The target is large ribosomal subunit protein uL29 from Granulicella.

Target sequence: MELEKIRSLSEEELKGEEAKAAEQLFRIRFAKSLGKQEGVSKIRSLKLDIARFKTIARERQLATAKAGKE

Starting nanobody (VHH), numbered sequentially along the chain: QVQLVESGGGLVQPGGSLRLSCAASGSIFVSILEGWYRQAPGKQRELVAHITESGSTNYADSVKGRFTISRDNAKNTVYLQMNSLKPEDTAVYYCNERSVDVSDDSDDPGEFYESWGQGTQVTVSS

This is the structural model for those sequences.
Amino acid sequence: MELEKIRSLSEEELKGEEAKAAEQLFRIRFAKSLGKQEGVSKIRSLKLDIARFKTIARERQLATAKAGKE
Amino acid sequence: QVQLVESGGGLVQPGGSLRLSCAASGSIFVSILEGWYRQAPGKQRELVAHITESGSTNYADSVKGRFTISRDNAKNTVYLQMNSLKPEDTAVYYCNERSVDVSDDSDDPGEFYESWGQGTQVTVSS
Repeated sequence: MELEKIRSLSEEELKGEEAKAAEQLFRIRFAKSLGKQEGVSKIRSLKLDIARFKTIARERQLATAKAGKE
Repeated sequence: QVQLVESGGGLVQPGGSLRLSCAASGSIFVSILEGWYRQAPGKQRELVAHITESGSTNYADSVKGRFTISRDNAKNTVYLQMNSLKPEDTAVYYCNERSVDVSDDSDDPGEFYESWGQGTQVTVSS
């Protein structure tokens, strides 16, 4: 998911998308530890998306702190 | 962790141009956001420009129309073309990168890593 698209998400949507990606990543990694390789090809994209969600979330958190100080 | 090396700073006259380069090395991490910040004496570090992995750009209002950020993926290098320079642009310019280890190894929960260059001085003075 592109950063530009992620910037359009509401706070609730952003948290929801991060939680969904984190859960899917966990399920794939758990299955991998049991020798199952289903979904391993998605690890790359899930890690990228989680990092993008965290990036936007941090930017919003810093912006809110700035606005509250005005 | 990515190593960032900046170059291209210097002394120029008002109205002049400089191109800053930020070469990334030593990593298989995938960049998700790259950019330039600057810090003038006695001021806080401020964003100058960002470029995304898709090539979308974002600029501070103070530099919009004068500065252009671009990326050469073959060289792992990000450029900041600075035109119509003003004394107010005098600062130390830092490149910054957020990247992700995308390996299939399963310990990383999708964190990004943040790297900063050492800074390059840009001075705009007659």

Every structure and binding outcome described here is a computer prediction, and none has been measured.

## Trial 1

The binder receives L33V in CDR1 and P109I in CDR3, and comes out behind the starting design in the prediction. Valine shortens one side chain, while isoleucine removes proline's constraint on the backbone. Neither design settles into a reliable position on the target, so no contacts can explain the difference. The starting design remains the parent sequence, the best so far and the basis for the next trial.

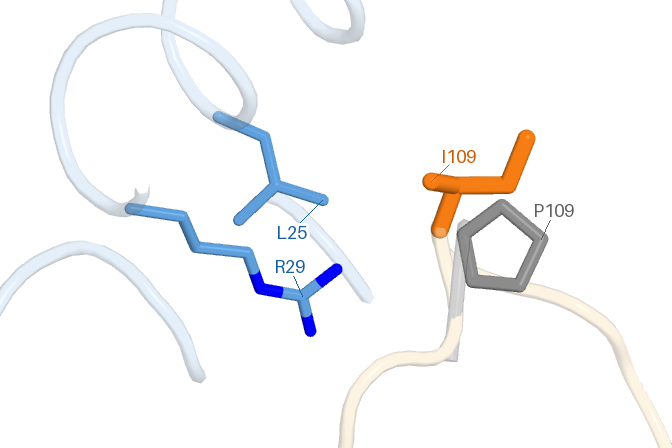
P109I near target Leu25 and Arg29, with the old side chain in gray, the new one in orange and target residues in blue. Here and below, any dashes link polar atoms that lie close in one sampled model; the text goes by what most predictions agree on, which may be fewer bonds.

## Trial 2

R98L, a single replacement in CDR3, comes out behind in the prediction and is dropped. It exchanges a long, positive side chain for a hydrophobic one. The binder's placement is still uncertain, so the result has no structural explanation.

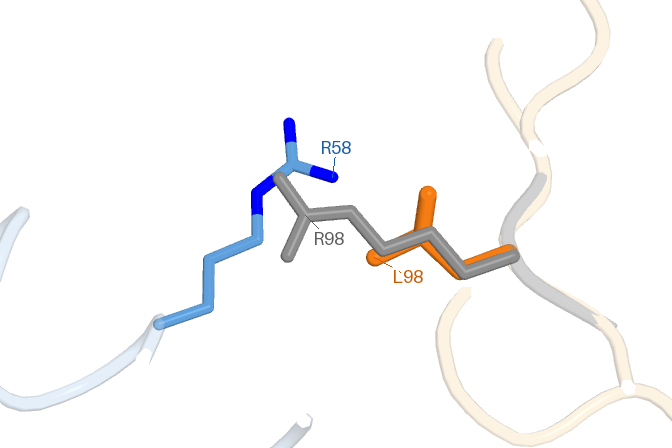
R98L near target Arg58, with the old binder superimposed on the new pose.

## Trial 3

With S103Q, D105Y and F112Y, all in CDR3, the variant falls behind in the prediction. Each side chain grows, and a negative charge disappears. Again there is no dependable model of the complex to show which change matters, and the parent sequence stays.

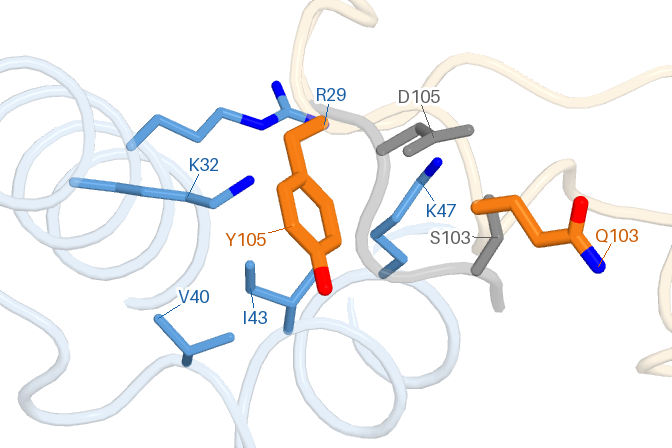
D105Y and S103Q with target Arg29, Lys32, Val40, Ile43 and Lys47.

## Trial 4

R98L returns alongside F112L, also in CDR3, and the pair comes out ahead in the prediction. The binder now has a well-defined pose, in which its Leu98 rests against target Arg58 and its Leu112 against target Ala51 and Lys54.

Arginine and lysine carry their charges on hydrocarbon stems, which a leucine can cover. The binder's former Arg98 might have repelled target Arg58, but removing it was not enough in trial 2. The gain therefore comes from F112L or from the combination. Both replacements enter the parent sequence.

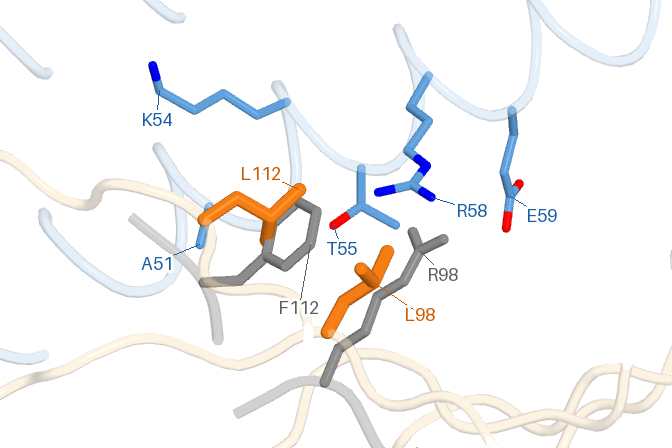
F112L and R98L with target Ala51, Lys54, Thr55, Arg58 and Glu59.

## Trial 5

V30I and L33M in CDR1, together with D108S in CDR3, come out about level with the parent sequence in the prediction. Binder position 30 still touches target Leu48, and position 33 still touches target Thr55. The backbone at 108 keeps its hydrogen bond to target Lys47 but loses the one to Arg29.

Elsewhere, binder His50 gains a hydrogen bond to target Glu59, and binder Asp105 a salt bridge with target Lys32. Gains and losses may offset each other, and nothing is carried forward.

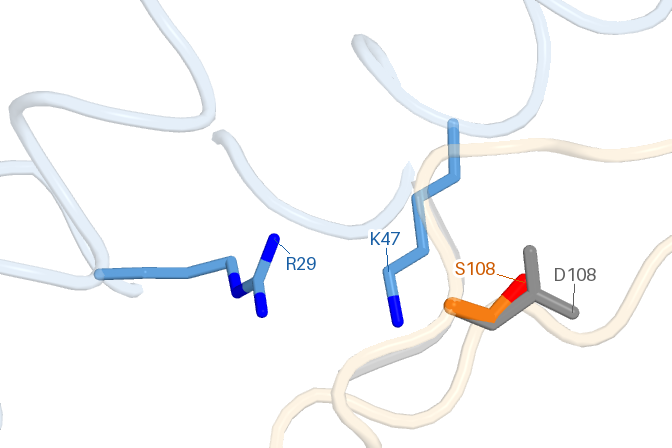
D108S beside target Arg29 and Lys47.

## Trial 6

S103D in CDR3 leaves the binder behind in the prediction. In the parent sequence, the backbone of Ser103 hydrogen-bonds to target Lys47, whereas the variant cannot be placed with confidence. An aspartate near a lysine looks favorable on charge alone, and the contacts do not explain the setback. Serine is retained.

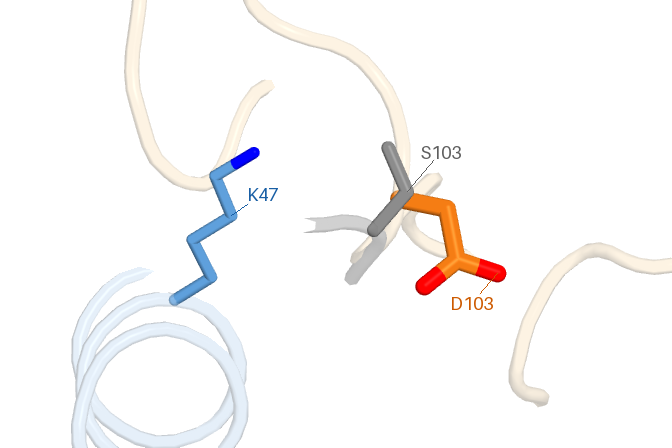
S103D beside target Lys47.

## Trial 7

The variant carrying S56G in CDR2 and D108E in CDR3 comes out behind in the prediction. Binder Ser56 had hydrogen-bonded to target Glu4, and the backbone of binder Asp108 to target Arg29 and Lys47. The pose now becomes uncertain. Glycine lacks serine's hydroxyl and loosens the chain, while glutamate holds the same charge as aspartate farther out. Either could be responsible, and neither is kept.

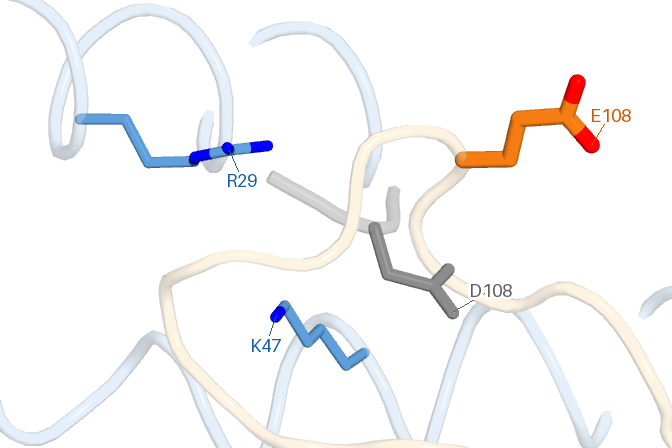
D108E beside target Arg29 and Lys47.

## Trial 8

P109Y and G110L, neighbors in CDR3, put the variant far behind in the prediction. Binder Pro109 had only grazed target Leu25, Arg29 and Ile50, and binder Gly110 had brushed target Lys47, Ile50, Ala51 and Lys54. With the larger side chains, no reliable pose remains.

Light contact need not mean spare room. The new residues may crowd the target's helices, or the loop may need glycine's freedom to turn. The parent sequence is unchanged.

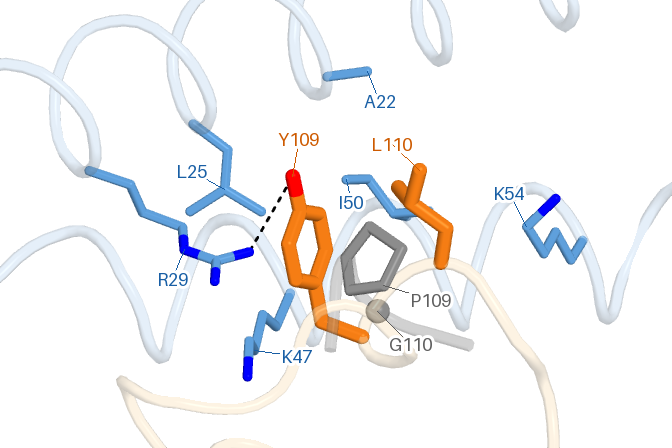
G110L and P109Y with target Ala22, Leu25, Arg29, Lys47, Ile50 and Lys54.

## Trial 9

In CDR1, V30W and L33N together come out behind in the prediction and are discarded. Binder Val30 had leaned on target Leu48, and binder Leu33 on target Thr55, but the variant has no trustworthy placement. Tryptophan may be too bulky for the first site, or asparagine too polar for the second.

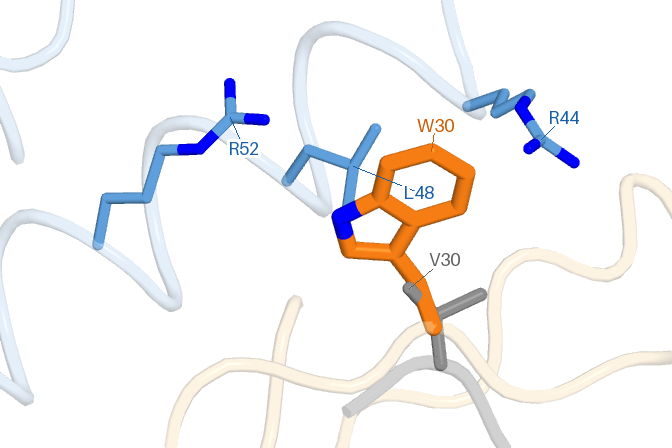
V30W with target Arg44, Leu48 and Arg52.

## Trial 10

L33F in CDR1 and L112F in CDR3 come out far behind in the prediction. The binder's leucines had fitted against target Thr55 and against target Ala51 and Lys54, respectively. With phenylalanines, the defined pose is lost.

Rigid rings may fit this helical surface less well than aliphatic side chains. That agrees with trial 4, although L33F prevents a clean test of position 112. Both leucines stay.

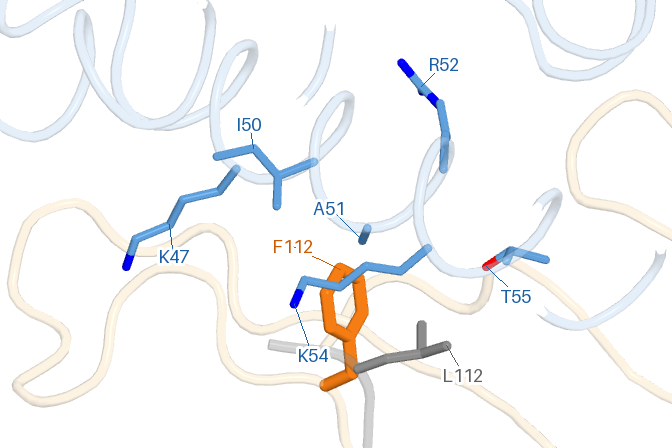
L112F with target Lys47, Ile50, Ala51, Arg52, Lys54 and Thr55, the variant superimposed on the earlier design's pose.

## Trial 11

Combining I32L in CDR1, S54D in CDR2 and D108S in CDR3 brings the binder out ahead in the prediction. Binder Leu32 keeps isoleucine's contacts with target Ala51 and Thr55 but no longer reaches target Arg52. Binder Ser54 had hydrogen-bonded to target Glu4, whereas Asp54 lies against target Leu3 and forms a salt bridge with target Arg7. Binder Thr52 also gains a hydrogen bond to that arginine.

Binder Ser108 preserves the backbone bonds to target Arg29 and Lys47. The new charge pair is a plausible source of the gain, but no replacement is isolated here. All three join the parent sequence.

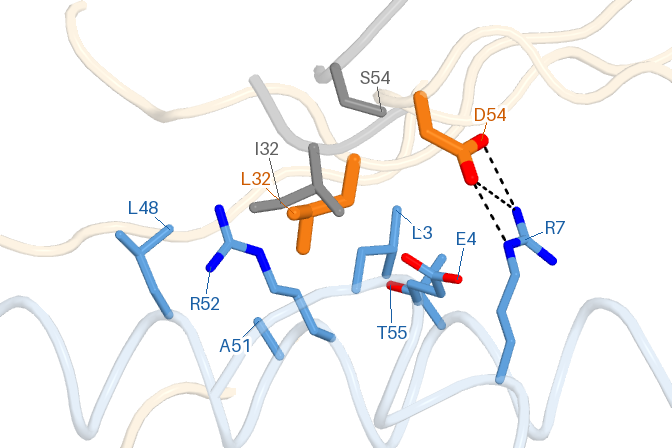
I32L and S54D with target Leu3, Glu4, Arg7, Leu48, Ala51, Arg52 and Thr55.

## Trial 12

On its own, V102Y in CDR3 comes out behind in the prediction. Binder Val102 nestles against target Arg44 and Leu48, while tyrosine touches only the arginine. Binder Asp104 gains a salt bridge with target Arg44 but loses its backbone bond to target Lys32 and its contact with target Ile43. Binder Ser106 loses its backbone bond to target Lys47.

The larger ring seems to shift the loop, at a cost that the salt bridge does not repay. Valine is kept.

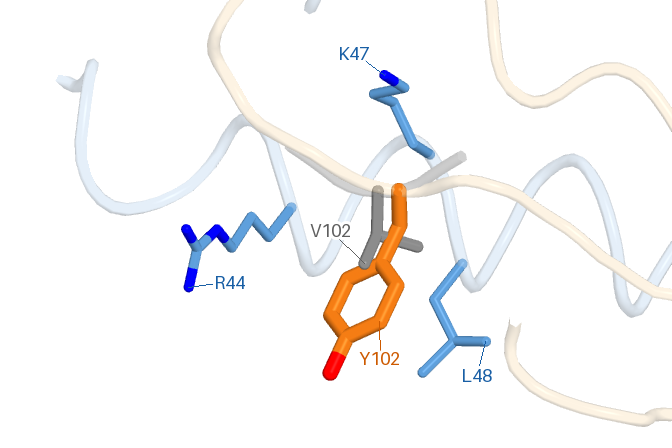
V102Y with target Arg44, Lys47 and Leu48.

## Trial 13

With V102W and E111V in CDR3, the design lands far behind in the prediction. Binder Val102 had sat against target Arg44 and Leu48, and binder Glu111 had made only glancing contact with target Lys54. The variant has no dependable pose. Excess bulk at 102 would fit the tyrosine result, though losing a negative charge near a lysine may also contribute. Neither replacement is adopted.

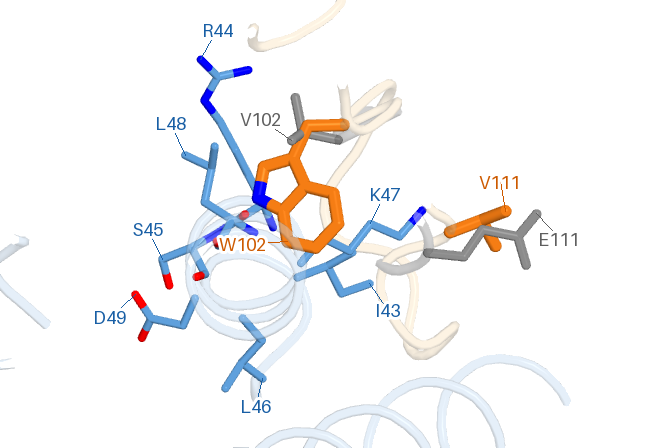
V102W and E111V with target Ile43 through Asp49, the variant superimposed on the earlier design's pose.

## Trial 14

S103D is now paired with P109D in CDR3, and the variant comes out ahead in the prediction. Binder Asp103 keeps serine's backbone bond to target Lys47. Where binder Pro109 had only skimmed the surface, Asp109 forms a salt bridge with target Arg29. Binder Asp105 gains a salt bridge with target Lys32, and binder Ser108 a further hydrogen bond to target Lys47, although binder Asp104 leaves target Ile43.

An acidic loop appears to suit this basic patch. Since S103D alone fell behind in trial 6, the benefit may depend on Asp109 or on the changed parent sequence. Both aspartates are carried forward.

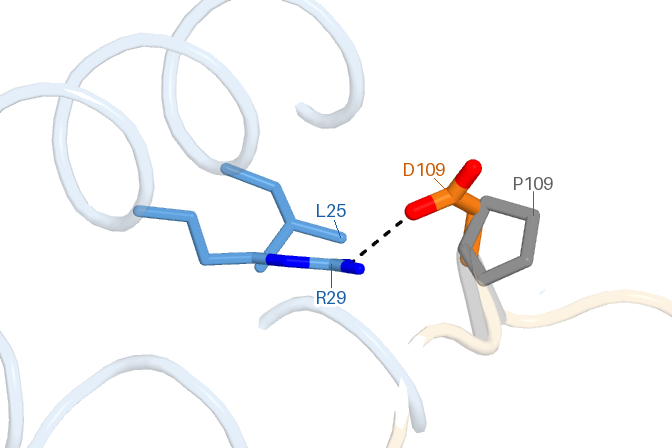
P109D with target Leu25 and Arg29.

## Trial 15

F29Y in CDR1, with L98M and S108D in CDR3, comes out behind in the prediction. Binder position 29 has no consistent target contact either way, and Met98 touches target Arg58 as leucine did. Binder Asp108 retains the backbone bonds to target Arg29 and Lys47 but loses serine's additional bond to the lysine.

Binder Ser106 also loses its backbone bond to target Lys47, while binder Asp101 gains one and binder Asp109 meets target Leu25. Another acid may disturb an already acidic loop, but the other replacements could share the cost. The parent sequence stands.

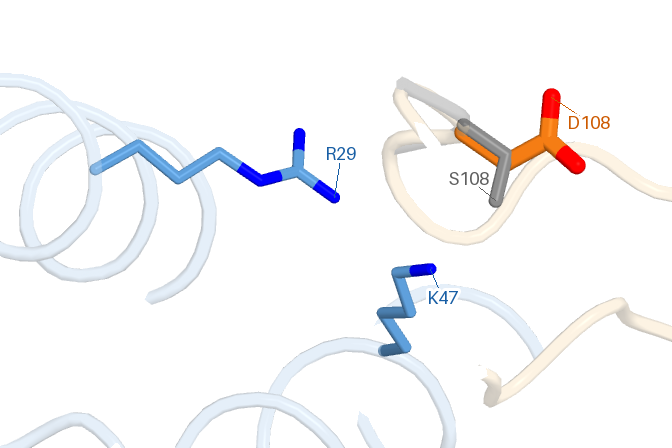
S108D beside target Arg29 and Lys47.

## Trial 16

The prediction puts the CDR3 pair V102R and D103Q behind the parent sequence. In place of valine's packing against target Arg44 and Leu48, binder Arg102 brings a positive charge close to Arg44. Binder Gln103 keeps the backbone bond to target Lys47, but binder Ser106 and Ser108 lose theirs, and the salt bridge from binder Asp105 to target Lys32 breaks.

New contacts appear from binder Thr52 to target Glu59 and from binder Asp109 to target Leu25. Repulsion and extra bulk at 102 probably outweigh them, though the lost charge at 103 may matter too. The pair is dropped.

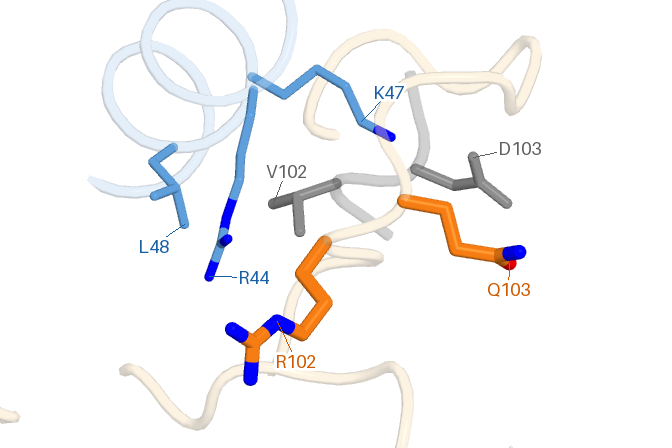
V102R and D103Q with target Arg44, Lys47 and Leu48.

## Trial 17

L33M, alone in CDR1, comes out ahead in the prediction and enters the parent sequence. Like leucine, binder Met33 rests on target Thr55, and binder Thr52 gains a hydrogen bond to target Glu59. The flexible, unbranched methionine may let the neighboring CDR2 settle more favorably. In trial 5 the same replacement gave no net gain, but it had two companions and a different background.

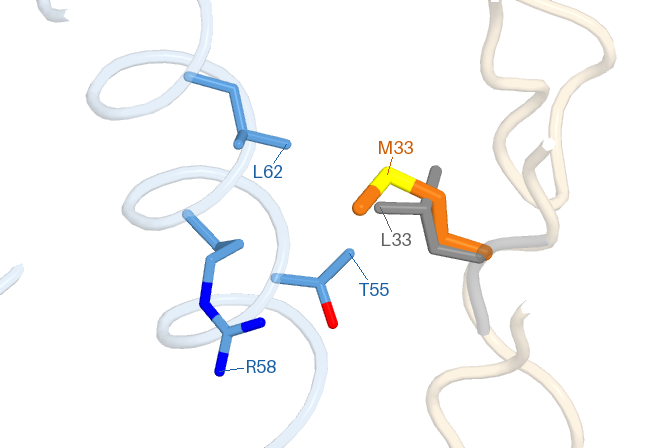
L33M with target Thr55, Arg58 and Leu62.

## Trial 18

Restoring isoleucine in CDR1 with L32I sends the binder behind in the prediction. Both isomers touch target Ala51 and Thr55, so the visible differences lie elsewhere. Binder Thr52 switches its hydrogen bond from target Glu59 to Arg7, binder Glu53 leaves target Leu3, and the binder's framework Leu47 leaves target Leu62.

Isoleucine branches closer to the backbone, which may alter how the whole binder sits. Leucine stays, now supported by a direct comparison.

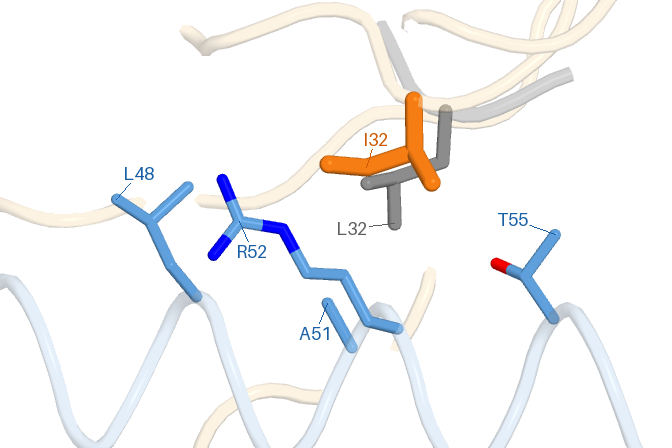
L32I with target Leu48, Ala51, Arg52 and Thr55.

## Trial 19

E53T and D54Y in CDR2, with D103F in CDR3, come out far behind in the prediction. Binder Glu53 had touched target Leu3 and formed a salt bridge with target Arg52, whereas threonine makes no lasting contact. Binder Tyr54 lies against target Leu3, Arg7 and Ile56 and hydrogen-bonds to Glu59, but gives up aspartate's salt bridge with Arg7. Binder Phe103 trades the backbone bond to target Lys47 for packing against Arg44.

Other bonds to target Glu59 and Lys47 change partners, and binder Met33 leaves target Thr55. Removing three acids from a binder facing so much positive charge plausibly costs more than the rings supply. None of the replacements is kept.

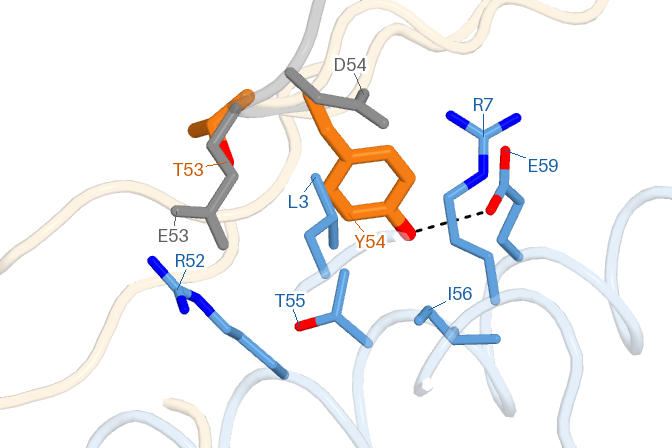
D54Y and E53T with target Leu3, Arg7, Arg52, Thr55, Ile56 and Glu59.

## What the predictions favor

The best design overall comes from trial 17 and carries I32L, L33M, S54D, R98L, S103D, D108S, P109D and F112L. It comes out far ahead of the starting design in the prediction, with a confidently modelled interface.

Final sequence: QVQLVESGGGLVQPGGSLRLSCAASGSIFVSLMEGWYRQAPGKQRELVAHITEDGSTNYADSVKGRFTISRDNAKNTVYLQMNSLKPEDTAVYYCNELSVDVDDDSDSDGELYESWGQGTQVTVSS

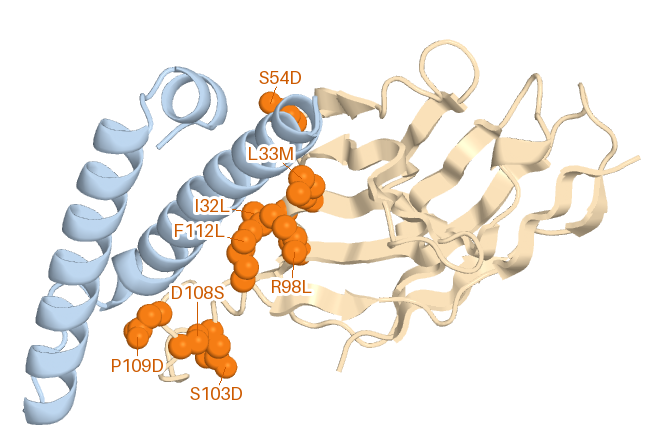
The whole final complex, with the target in pale blue, the binder in pale orange and side chains that differ from the start as orange spheres.

The predictions favor modest aliphatic side chains along the target helix running from Arg44 to Leu62. Binder Val102 covers target Arg44 and Leu48, while binder Leu32, Met33, Val100 and Leu112 gather around target Ala51, Lys54 and Thr55. Binder Leu98 meets target Arg58, and framework Leu47 meets target Leu62.

Around this strip, they favor acids facing the target's basic residues. Binder Glu53, Asp54 and Asp61 pair with target Arg52, Arg7 and Lys66, and binder Asp105, Asp109 and Glu114 with target Lys32, Arg29 and Arg58. The backbone of binder residues 103 to 108 hydrogen-bonds to target Arg29, Lys32 and Lys47. Small hydroxyl side chains complete the network, with binder Ser106 and Ser108 bonding to target Lys47 and binder Thr52 to target Glu59.

The predictions disfavor tyrosine at binder position 102 and isoleucine at 32. Combined replacements also suggest avoiding aromatic bulk at 30, 33, 109 and 112, a larger residue at 110, positive charge near target Arg44, and loss of the CDR2 acids. Added negative charge is not favored automatically, and it appears most useful where it finds a partner while leaving the CDR3 backbone bonds intact.